The target is a flavodoxin family protein from Fusobacteriaceae. Its site spans helices, strands and adjoining loops, which a nanobody meets with its three CDR loops and part of its framework. Every structure and binding effect described here is computed rather than measured.

Target sequence: MTDRTLVVYSSLTGNTKAVAEKIFDIIEGDKEIVSINNIKNVDTDNFQKIIIGFWVDKGTADKRTKDFIKTLSNKKIAFLGTLGADPESQHGNDVRERVSKLCSEKNTLLGGFLCRGKIDPKLVEKMGKFPFKLVHPLTPERLARIEAAKSHPNEKDFLEAQEYFKNIL

Starting nanobody: QVQLQESGGGLVQAGGSLRLSCAASGSTFSLFRMGWYRQAPGKLRELVAAIFSSGSIEYADSVKGRFTISRDNAKNTVYLQMNSLKAEDTAVYYCNAIVVRGRDLLPYWGQGTQVTVSS

The two are predicted to dock like this:
């Protein structure tokens, strides 16, 4: 029996969608890609492998993604996450552990990949206004992070994501 | 690149104990998670226990209180102490390691070791 692969992505500003589509291109065999907004139109029982794309919210996968993972059992799961911070930082490691635990609870974890993505310009604008300015000030360090993320995801990110998923799928 | 060597499986009477070990070796790597999955005939592979480099531990509900996972960081080795074994614990037990390399989580699997619990 040949494993069928489903790619499900949750994307706020398009970062996760872009990387998920690049990953989809290199998957061999029977495959399907769907936005999490349309997941109820897909019978997940028909798929043995699921690649789950999410954006990082509050140090973990976004809520829709977390809720979706909890509905799955007996699948082989790999994840793709996008975040504004450095994927190799401690924040990235915390995200990896939290999402790995969710995926491992009722499923087999194949692996995961984190990718930097540009921070929503509308959110950056909001962070500079009251009351967010008082609670979450735009320090020089935070502004540098936003600037470093602006060029992501880029062609190098796409190629590295593709190479990673070719290796583990 | 990373090799996993399992030991400690075998035949044991119900109520007995076994200790599995799994040593990771190879080129330089950063361990993220090590642990054990098992697969009984006709069933899907399921998590038994895992330990993260952070020290966080996961157990399947079916083994809580009976199995204990531990590690020896100097040897890159994880141990599974299995007490109060039941016939339903009969399975092939697979060591699994996940290493972090850059932004990649890379999985490695052992060849499996048979655990058989007789009544």
């Amino acid at each position: 029996m040949t494993d069928r692969t489903l790619v499900v992505y949750s994307s706020l500003t398009g970062n996760t969608k872009a990387v998920a589509e690049k990953i989809f291109d290199i998957i061999e065999g029977d495959k399907e890609i769907v936005s999490i907004n349309n997941i109820k139109n897909v019978d997940t029982d028909n798929f043995q492998k699921i690649i789950i794309g999410f954006w990082v919210d509050k140090g973990t996968a976004d809520k829709r993604t977390k809720d979706f993972i909890k509905t799955l059992s007996n699948k082989k799961i790999a994840f793709l996450g996008t975040l504004g911070a450095d994927p190799e930082s401690q924040h990235g490691n915390d995200v990896r552990e939290r999402v790995s635990k969710l995926c491992s609870e009722k499923n087999t974890l194949l692996g995961g990949f984190l990718c930097r993505g540009k921070i929503d310009p509308k959110l950056v604008e909001k962070m500079g206004k009251f009351p967010f300015k008082l609670v979450h000030p735009l320090t020089p360090e935070r502004l540098a992070r936003i600037e470093a993320a602006k060029s992501h995801p880029n062609e190098k990110d796409f190629l590295e994501a593709q190479e990673y998923f070719k290796n583990i799928l | 690149q990373v090799q996993l060597q399992e030991s400690g499986g075998g035949l044991v009477q119900a109520g007995g104990s076994l200790r599995l070990s799994c040593a990771a070796s190879g080129s330089t790597f950063s361990l993220f998670r090590m642990g054990w999955y098992r697969q009984a005939p006709g069933k899907l592979r399921e998590l038994v226990a895992a330990i993260f480099s952070s020290g966080s531990i996961e157990y399947a509900d079916s083994v809580k209180g009976r199995f204990t996972i531990s590690r020896d960081n100097a040897k890159n080795t994880v141990y599974l102490q299995m007490n109060s074994l039941k016939a339903e614990d009969t399975a092939v037990y697979y060591c699994n390691a996940i290493v972090v390399r850059g932004r990649d989580l890379l999985p490695y699997w052992g060849q499996g070791t048979q655990v058989t619990v007789s009544s």

Numbering is sequential along each chain, not by an antibody scheme. Each variant edits the baseline, the best nanobody so far.

## Variant 1

Binder L105, in CDR3, lies against target F79, R96, G111 and G112, with backbone hydrogen bonds to G112 and Y164. Evaluate L105->V: better binder, worse binder, or equivalent?

Prediction: A much worse binder.

No reliable pose emerges. Valine is shorter and branches beside the backbone, so it may both underfill the site and disturb those bonds.

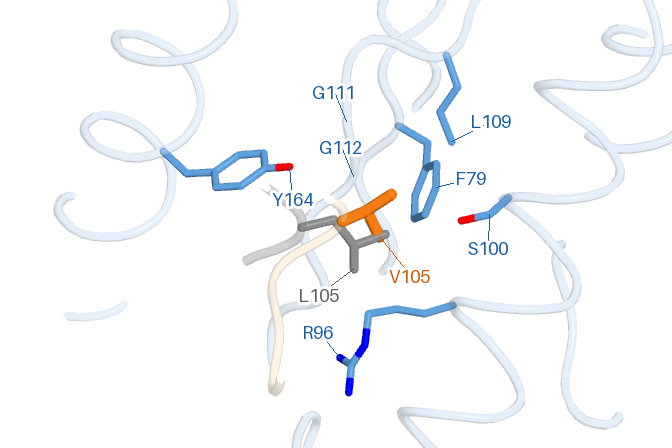
L105->V, old side chain gray and new orange, with target residues including F79, R96 and G112 in blue. Dashes in these pictures mark polar contacts in a single prediction; some don't hold up in repeat predictions, and the text doesn't count them.

## Variant 2

Binder F32 (CDR1) touches target R96, E97 and S100; S54 (CDR2) hydrogen-bonds to target E97; D104 (CDR3) meets target F113 and Y164. Might combining F32->A, S54->G and D104->E weaken binding?

Prediction: Yes, far poorer binding is expected.

The nanobody's placement becomes uncertain. Losing a ring and a hydroxyl could loosen its hold on the helix, but no edit is isolated.

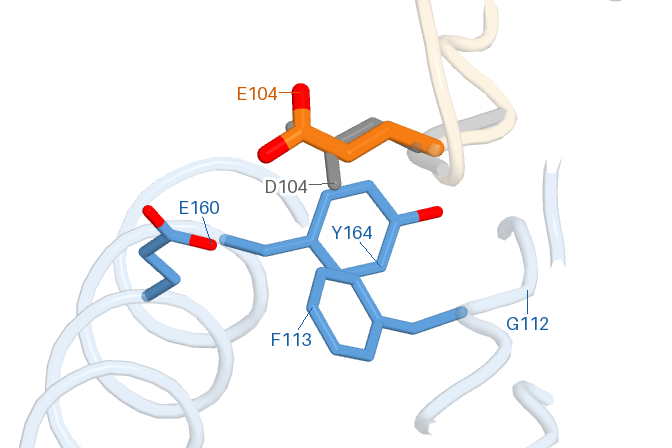
D104->E beside target F113, E160 and Y164.

## Variant 3

Binder R103, in CDR3, forms salt bridges with target D157 and E160, touches P87 and F113, and pairs backbones with L114. What happens to affinity with R103->Q?

Prediction: Affinity falls sharply.

Glutamine keeps the packing and backbone pairing, and adds a hydrogen bond to target L114's backbone. Being neutral, it loses the salt bridges, which probably explains the drop.

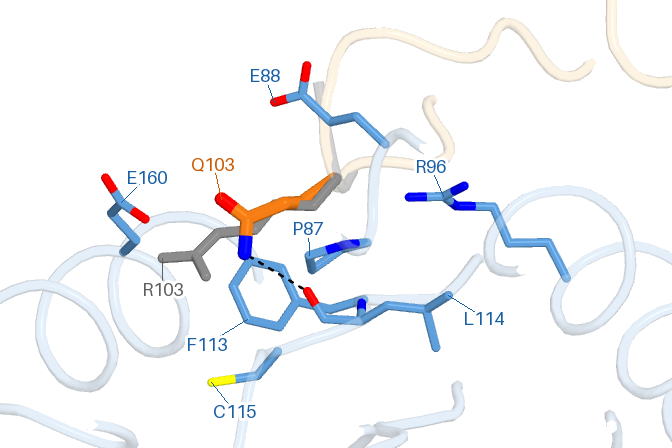
R103->Q near target P87, F113, L114 and E160.

## Variant 4

Binder L106, in CDR3, rests on target Y164. Compare L106->F with the baseline: which binds more tightly?

Prediction: The baseline does.

Phenylalanine reaches target I168 as well as Y164. The contacts do not explain the setback.

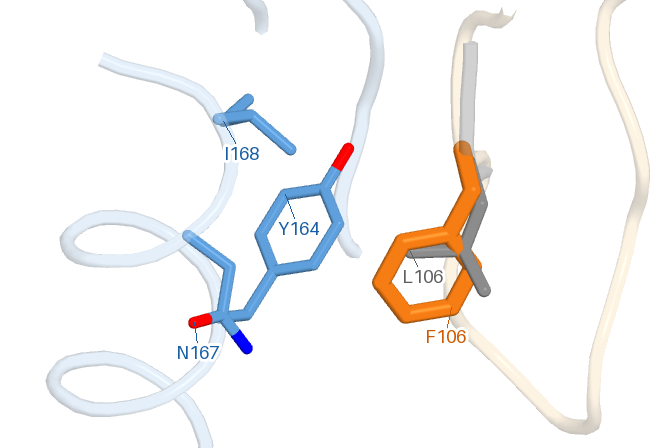
L106->F beside target Y164, N167 and I168.

## Variant 5

Binder R33 (CDR1) hydrogen-bonds to target S104; F52 (CDR2) covers target E97, S100 and K101; P107 (CDR3) touches target L110. Evaluate R33->S, F52->Y and P107->A together: better, worse, or equivalent?

Prediction: A far worse binder.

There is no dependable pose to inspect. Serine may be too short to reach target S104, though this variant cannot separate the edits.

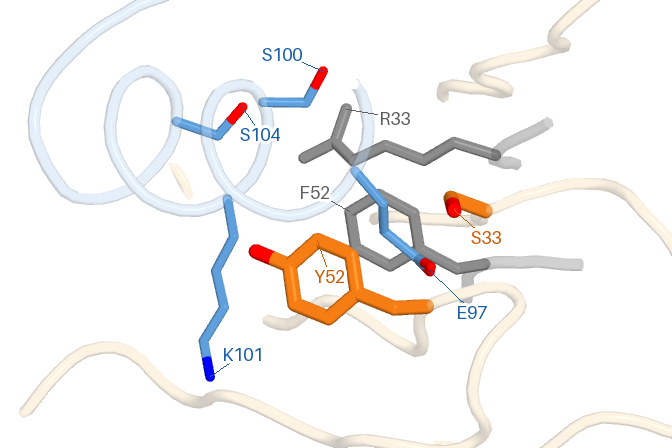
F52->Y and R33->S near target E97, K101 and S104.

## Variant 6

Binder G102, in CDR3, hydrogen-bonds through its backbone to target R96. Might the G102->R variant bind more poorly?

Prediction: No; binding should be similar.

Arginine forms a salt bridge with target E88, and binder V100 gains contact with target R96, but glycine's backbone bond is gone. Gains and losses may cancel. The baseline keeps G102.

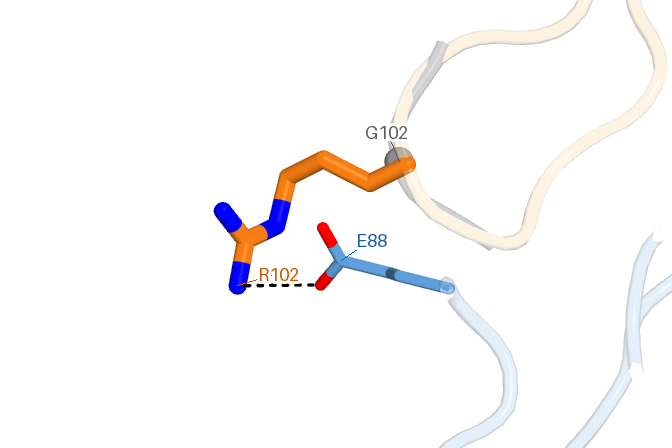
G102->R beside target E88.

## Variant 7

Binder E58 (CDR2) touches target K101, while G102 bonds to target R96 and P107 meets target L110. What happens to affinity when E58->Q, G102->E and P107->E are introduced?

Prediction: Affinity falls steeply.

No convincing complex forms. New negative charges near acidic target E88 and nonpolar L110 could be unwelcome, but the blame cannot be apportioned.

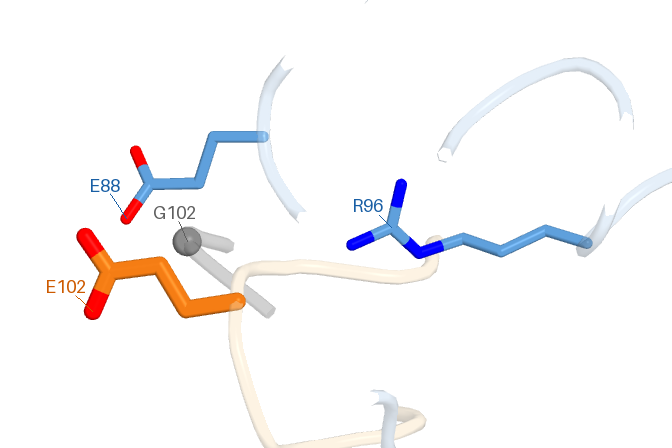
G102->E near target E88 and R96, with the variant overlaid on the earlier design's pose.

## Variant 8

Binder F52 lies across helical target residues E97, S100 and K101. Compare F52->Y alone with the baseline: which binds more tightly?

Prediction: The F52->Y variant.

Tyrosine preserves the ring's contacts and adds a hydrogen bond to target K101's backbone, the likely source of the gain. This suggests that variant 5 suffers from its other edits or their combination. Y52 joins the baseline.

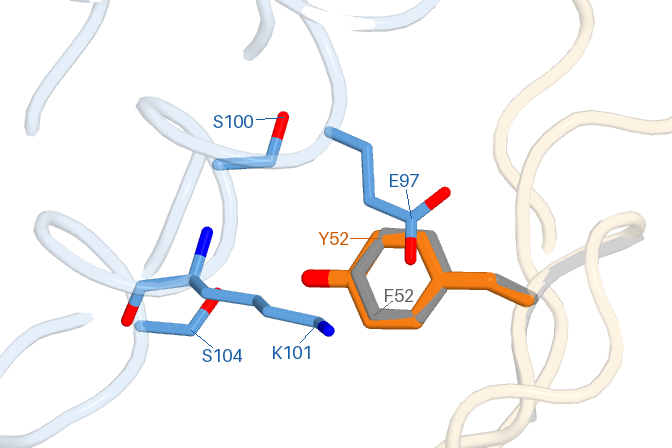
F52->Y against target E97, S100, K101 and S104.

## Variant 9

Binder D104 sits against target F113 and Y164. Evaluate D104->G: better binder, worse binder, or equivalent?

Prediction: A better binder.

Glycine only grazes target G112, F113 and Y164, and binder R103 and L105 lose packing against target L114 and G112, respectively. Contacts alone do not explain the gain. Glycine may ease the loop's shape, or spare it an acidic group near target E160. G104 joins Y52 in the baseline.

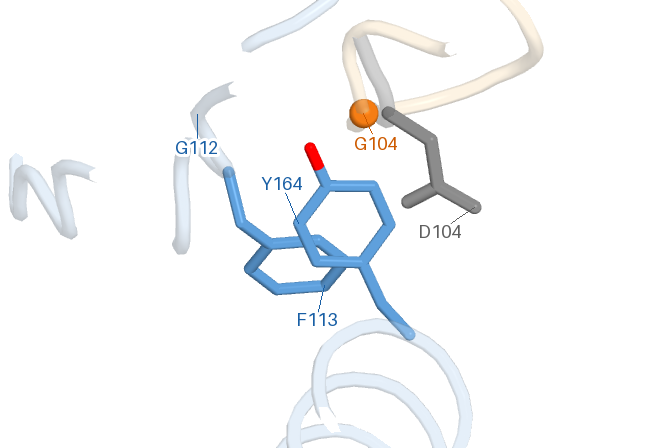
D104->G beside target G112, F113 and Y164.

## Variant 10

Binder L105 still nestles against target F79, R96 and G111. Might the L105->Y variant be expected to bind more poorly?

Prediction: Yes, much poorer binding is expected.

Tyrosine retains the backbone bonds and adds a hydrogen bond to target R96, but loses contact with F79. Together with valine's result, this suggests a nonpolar space fitted to leucine's size and shape.

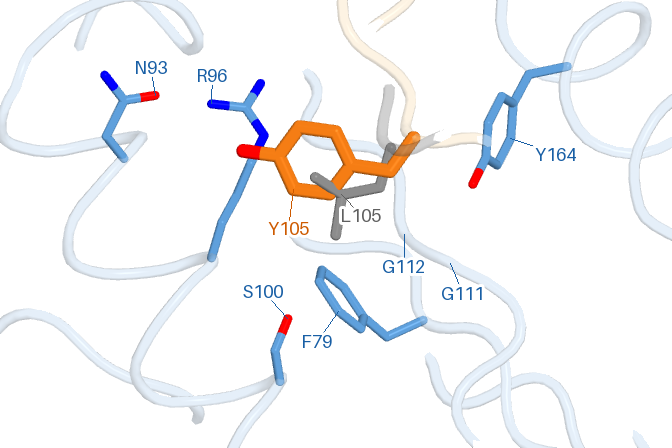
L105->Y among target F79, R96, G112 and Y164.

## Variant 11

In this baseline, binder P107 only brushes target L110 and I168. What happens to affinity with P107->A?

Prediction: Affinity holds steady.

Alanine keeps a light touch on target L110, so proline's ring seems to contribute little here. The edit is not carried forward.

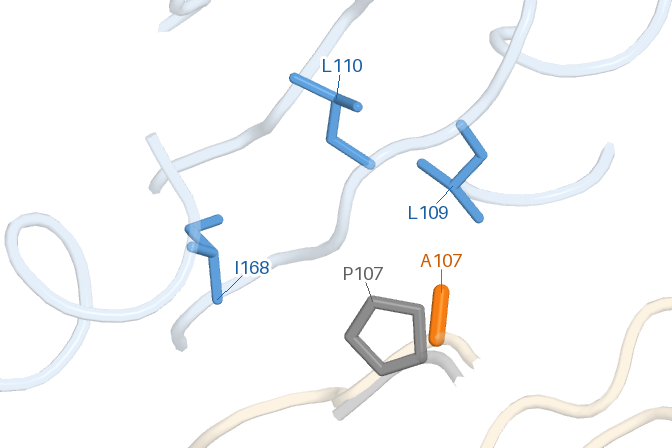
P107->A near target L109, L110 and I168.

## Variant 12

Binder R33 hydrogen-bonds to target S104. Compare R33->Y with the baseline: which binds more tightly?

Prediction: The baseline, by a wide margin.

Tyrosine finds no lasting contact, and binder Y52 loses its bond to target K101's backbone. The long, flexible arginine may both reach the helix and help position its neighbour. Its removal could also account for variant 5.

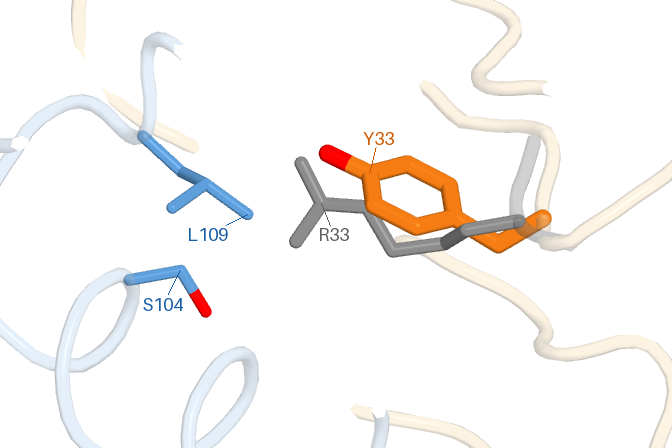
R33->Y near target S104 and L109.

## Variant 13

Binder Y52 covers target E97, S100 and K101, bonding to the last; G104 skims target G112, F113 and Y164; L106 touches target Y164. Evaluate Y52->N, G104->D and L106->I together: better, worse, or equivalent?

Prediction: A much worse binder.

The bound arrangement is unresolved. Removing the ring and reversing the favorable glycine edit are plausible causes, and isoleucine's share is unknown.

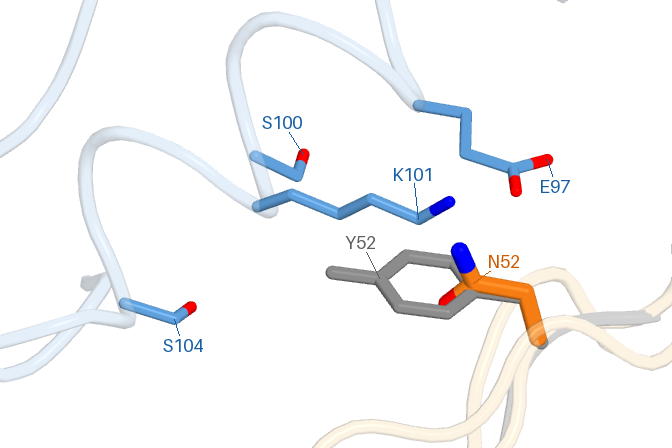
Y52->N near target E97, S100 and K101, with the variant overlaid on the earlier design's pose.

## Variant 14

Binder L106 leans on target Y164, now in a baseline carrying Y52 and G104. Might L106->F weaken binding here?

Prediction: No; binding should be similar.

The ring spans target Y164, N167 and I168 without a clear benefit, and the baseline keeps leucine. The same edit is unfavorable in variant 4, so its effect appears to depend on the surrounding sequence.

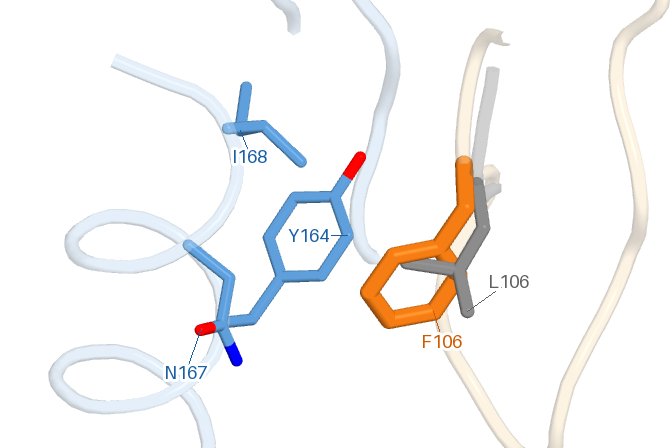
L106->F alongside target Y164, N167 and I168.

## Variant 15

Binder E58 touches target K101, V100 (CDR3) touches target R96, and L106 touches target Y164. What happens to affinity with E58->Q, V100->R and L106->F?

Prediction: Affinity rises.

Binder Q58 adds a hydrogen bond to target K101's backbone. R100 hydrogen-bonds to target N93 and rests against target R96, despite the arginines' like charges. F106 spans target Y164, N167 and I168, and binder framework Y37 gains a bond to target L109's backbone.

Since L106->F alone changes little on this baseline, the gain probably involves the new hydrogen bonds, though neither other edit is isolated. All three are kept.

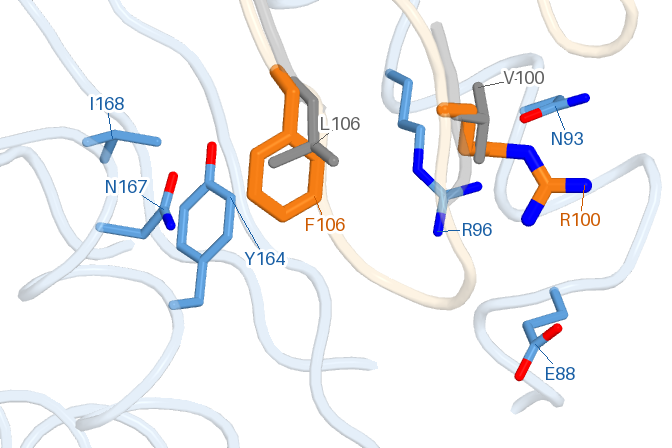
L106->F and V100->R with target N93, R96, Y164, N167 and I168.

## The resulting design

Variant 15 is the best overall, predicted to bind far better than the start. It carries F52->Y, E58->Q, V100->R, D104->G and L106->F.

Final nanobody: QVQLQESGGGLVQAGGSLRLSCAASGSTFSLFRMGWYRQAPGKLRELVAAIYSSGSIQYADSVKGRFTISRDNAKNTVYLQMNSLKAEDTAVYYCNAIVRRGRGLFPYWGQGTQVTVSS

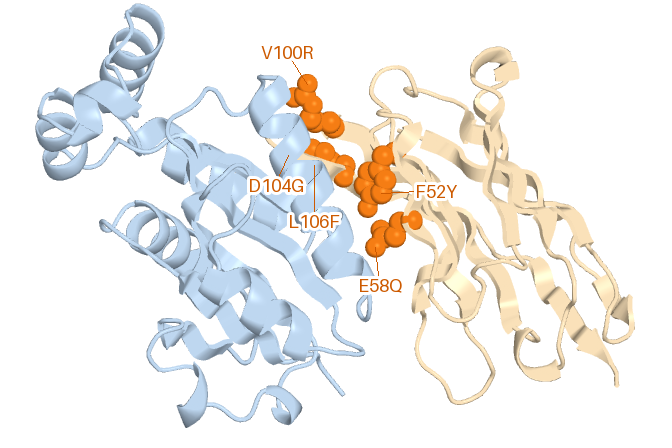
The final complex, target pale blue and binder pale orange, with side chains that differ from the start as orange spheres.

## What this target wants

In CDR3, the predictions favor backbone pairing with the target strand at G112 and L114. Binder position 103 wants arginine's positive charge facing target D157 and E160, position 104 prefers glycine to aspartate, and position 105 wants leucine against target F79.

Along the target helix, they favor binder R33 reaching target S104, and Y52 offering both a ring and a hydrogen bond. Binder F32, S54 and S56 also meet this helix, though their separate contributions are untested. Q58, R100 and F106 are supported as a set.

The predictions tolerate arginine at binder 102 and alanine at 107. They argue against glutamine at 103, tyrosine at 33, and valine or tyrosine at 105, even where the replacement offers a new hydrogen bond.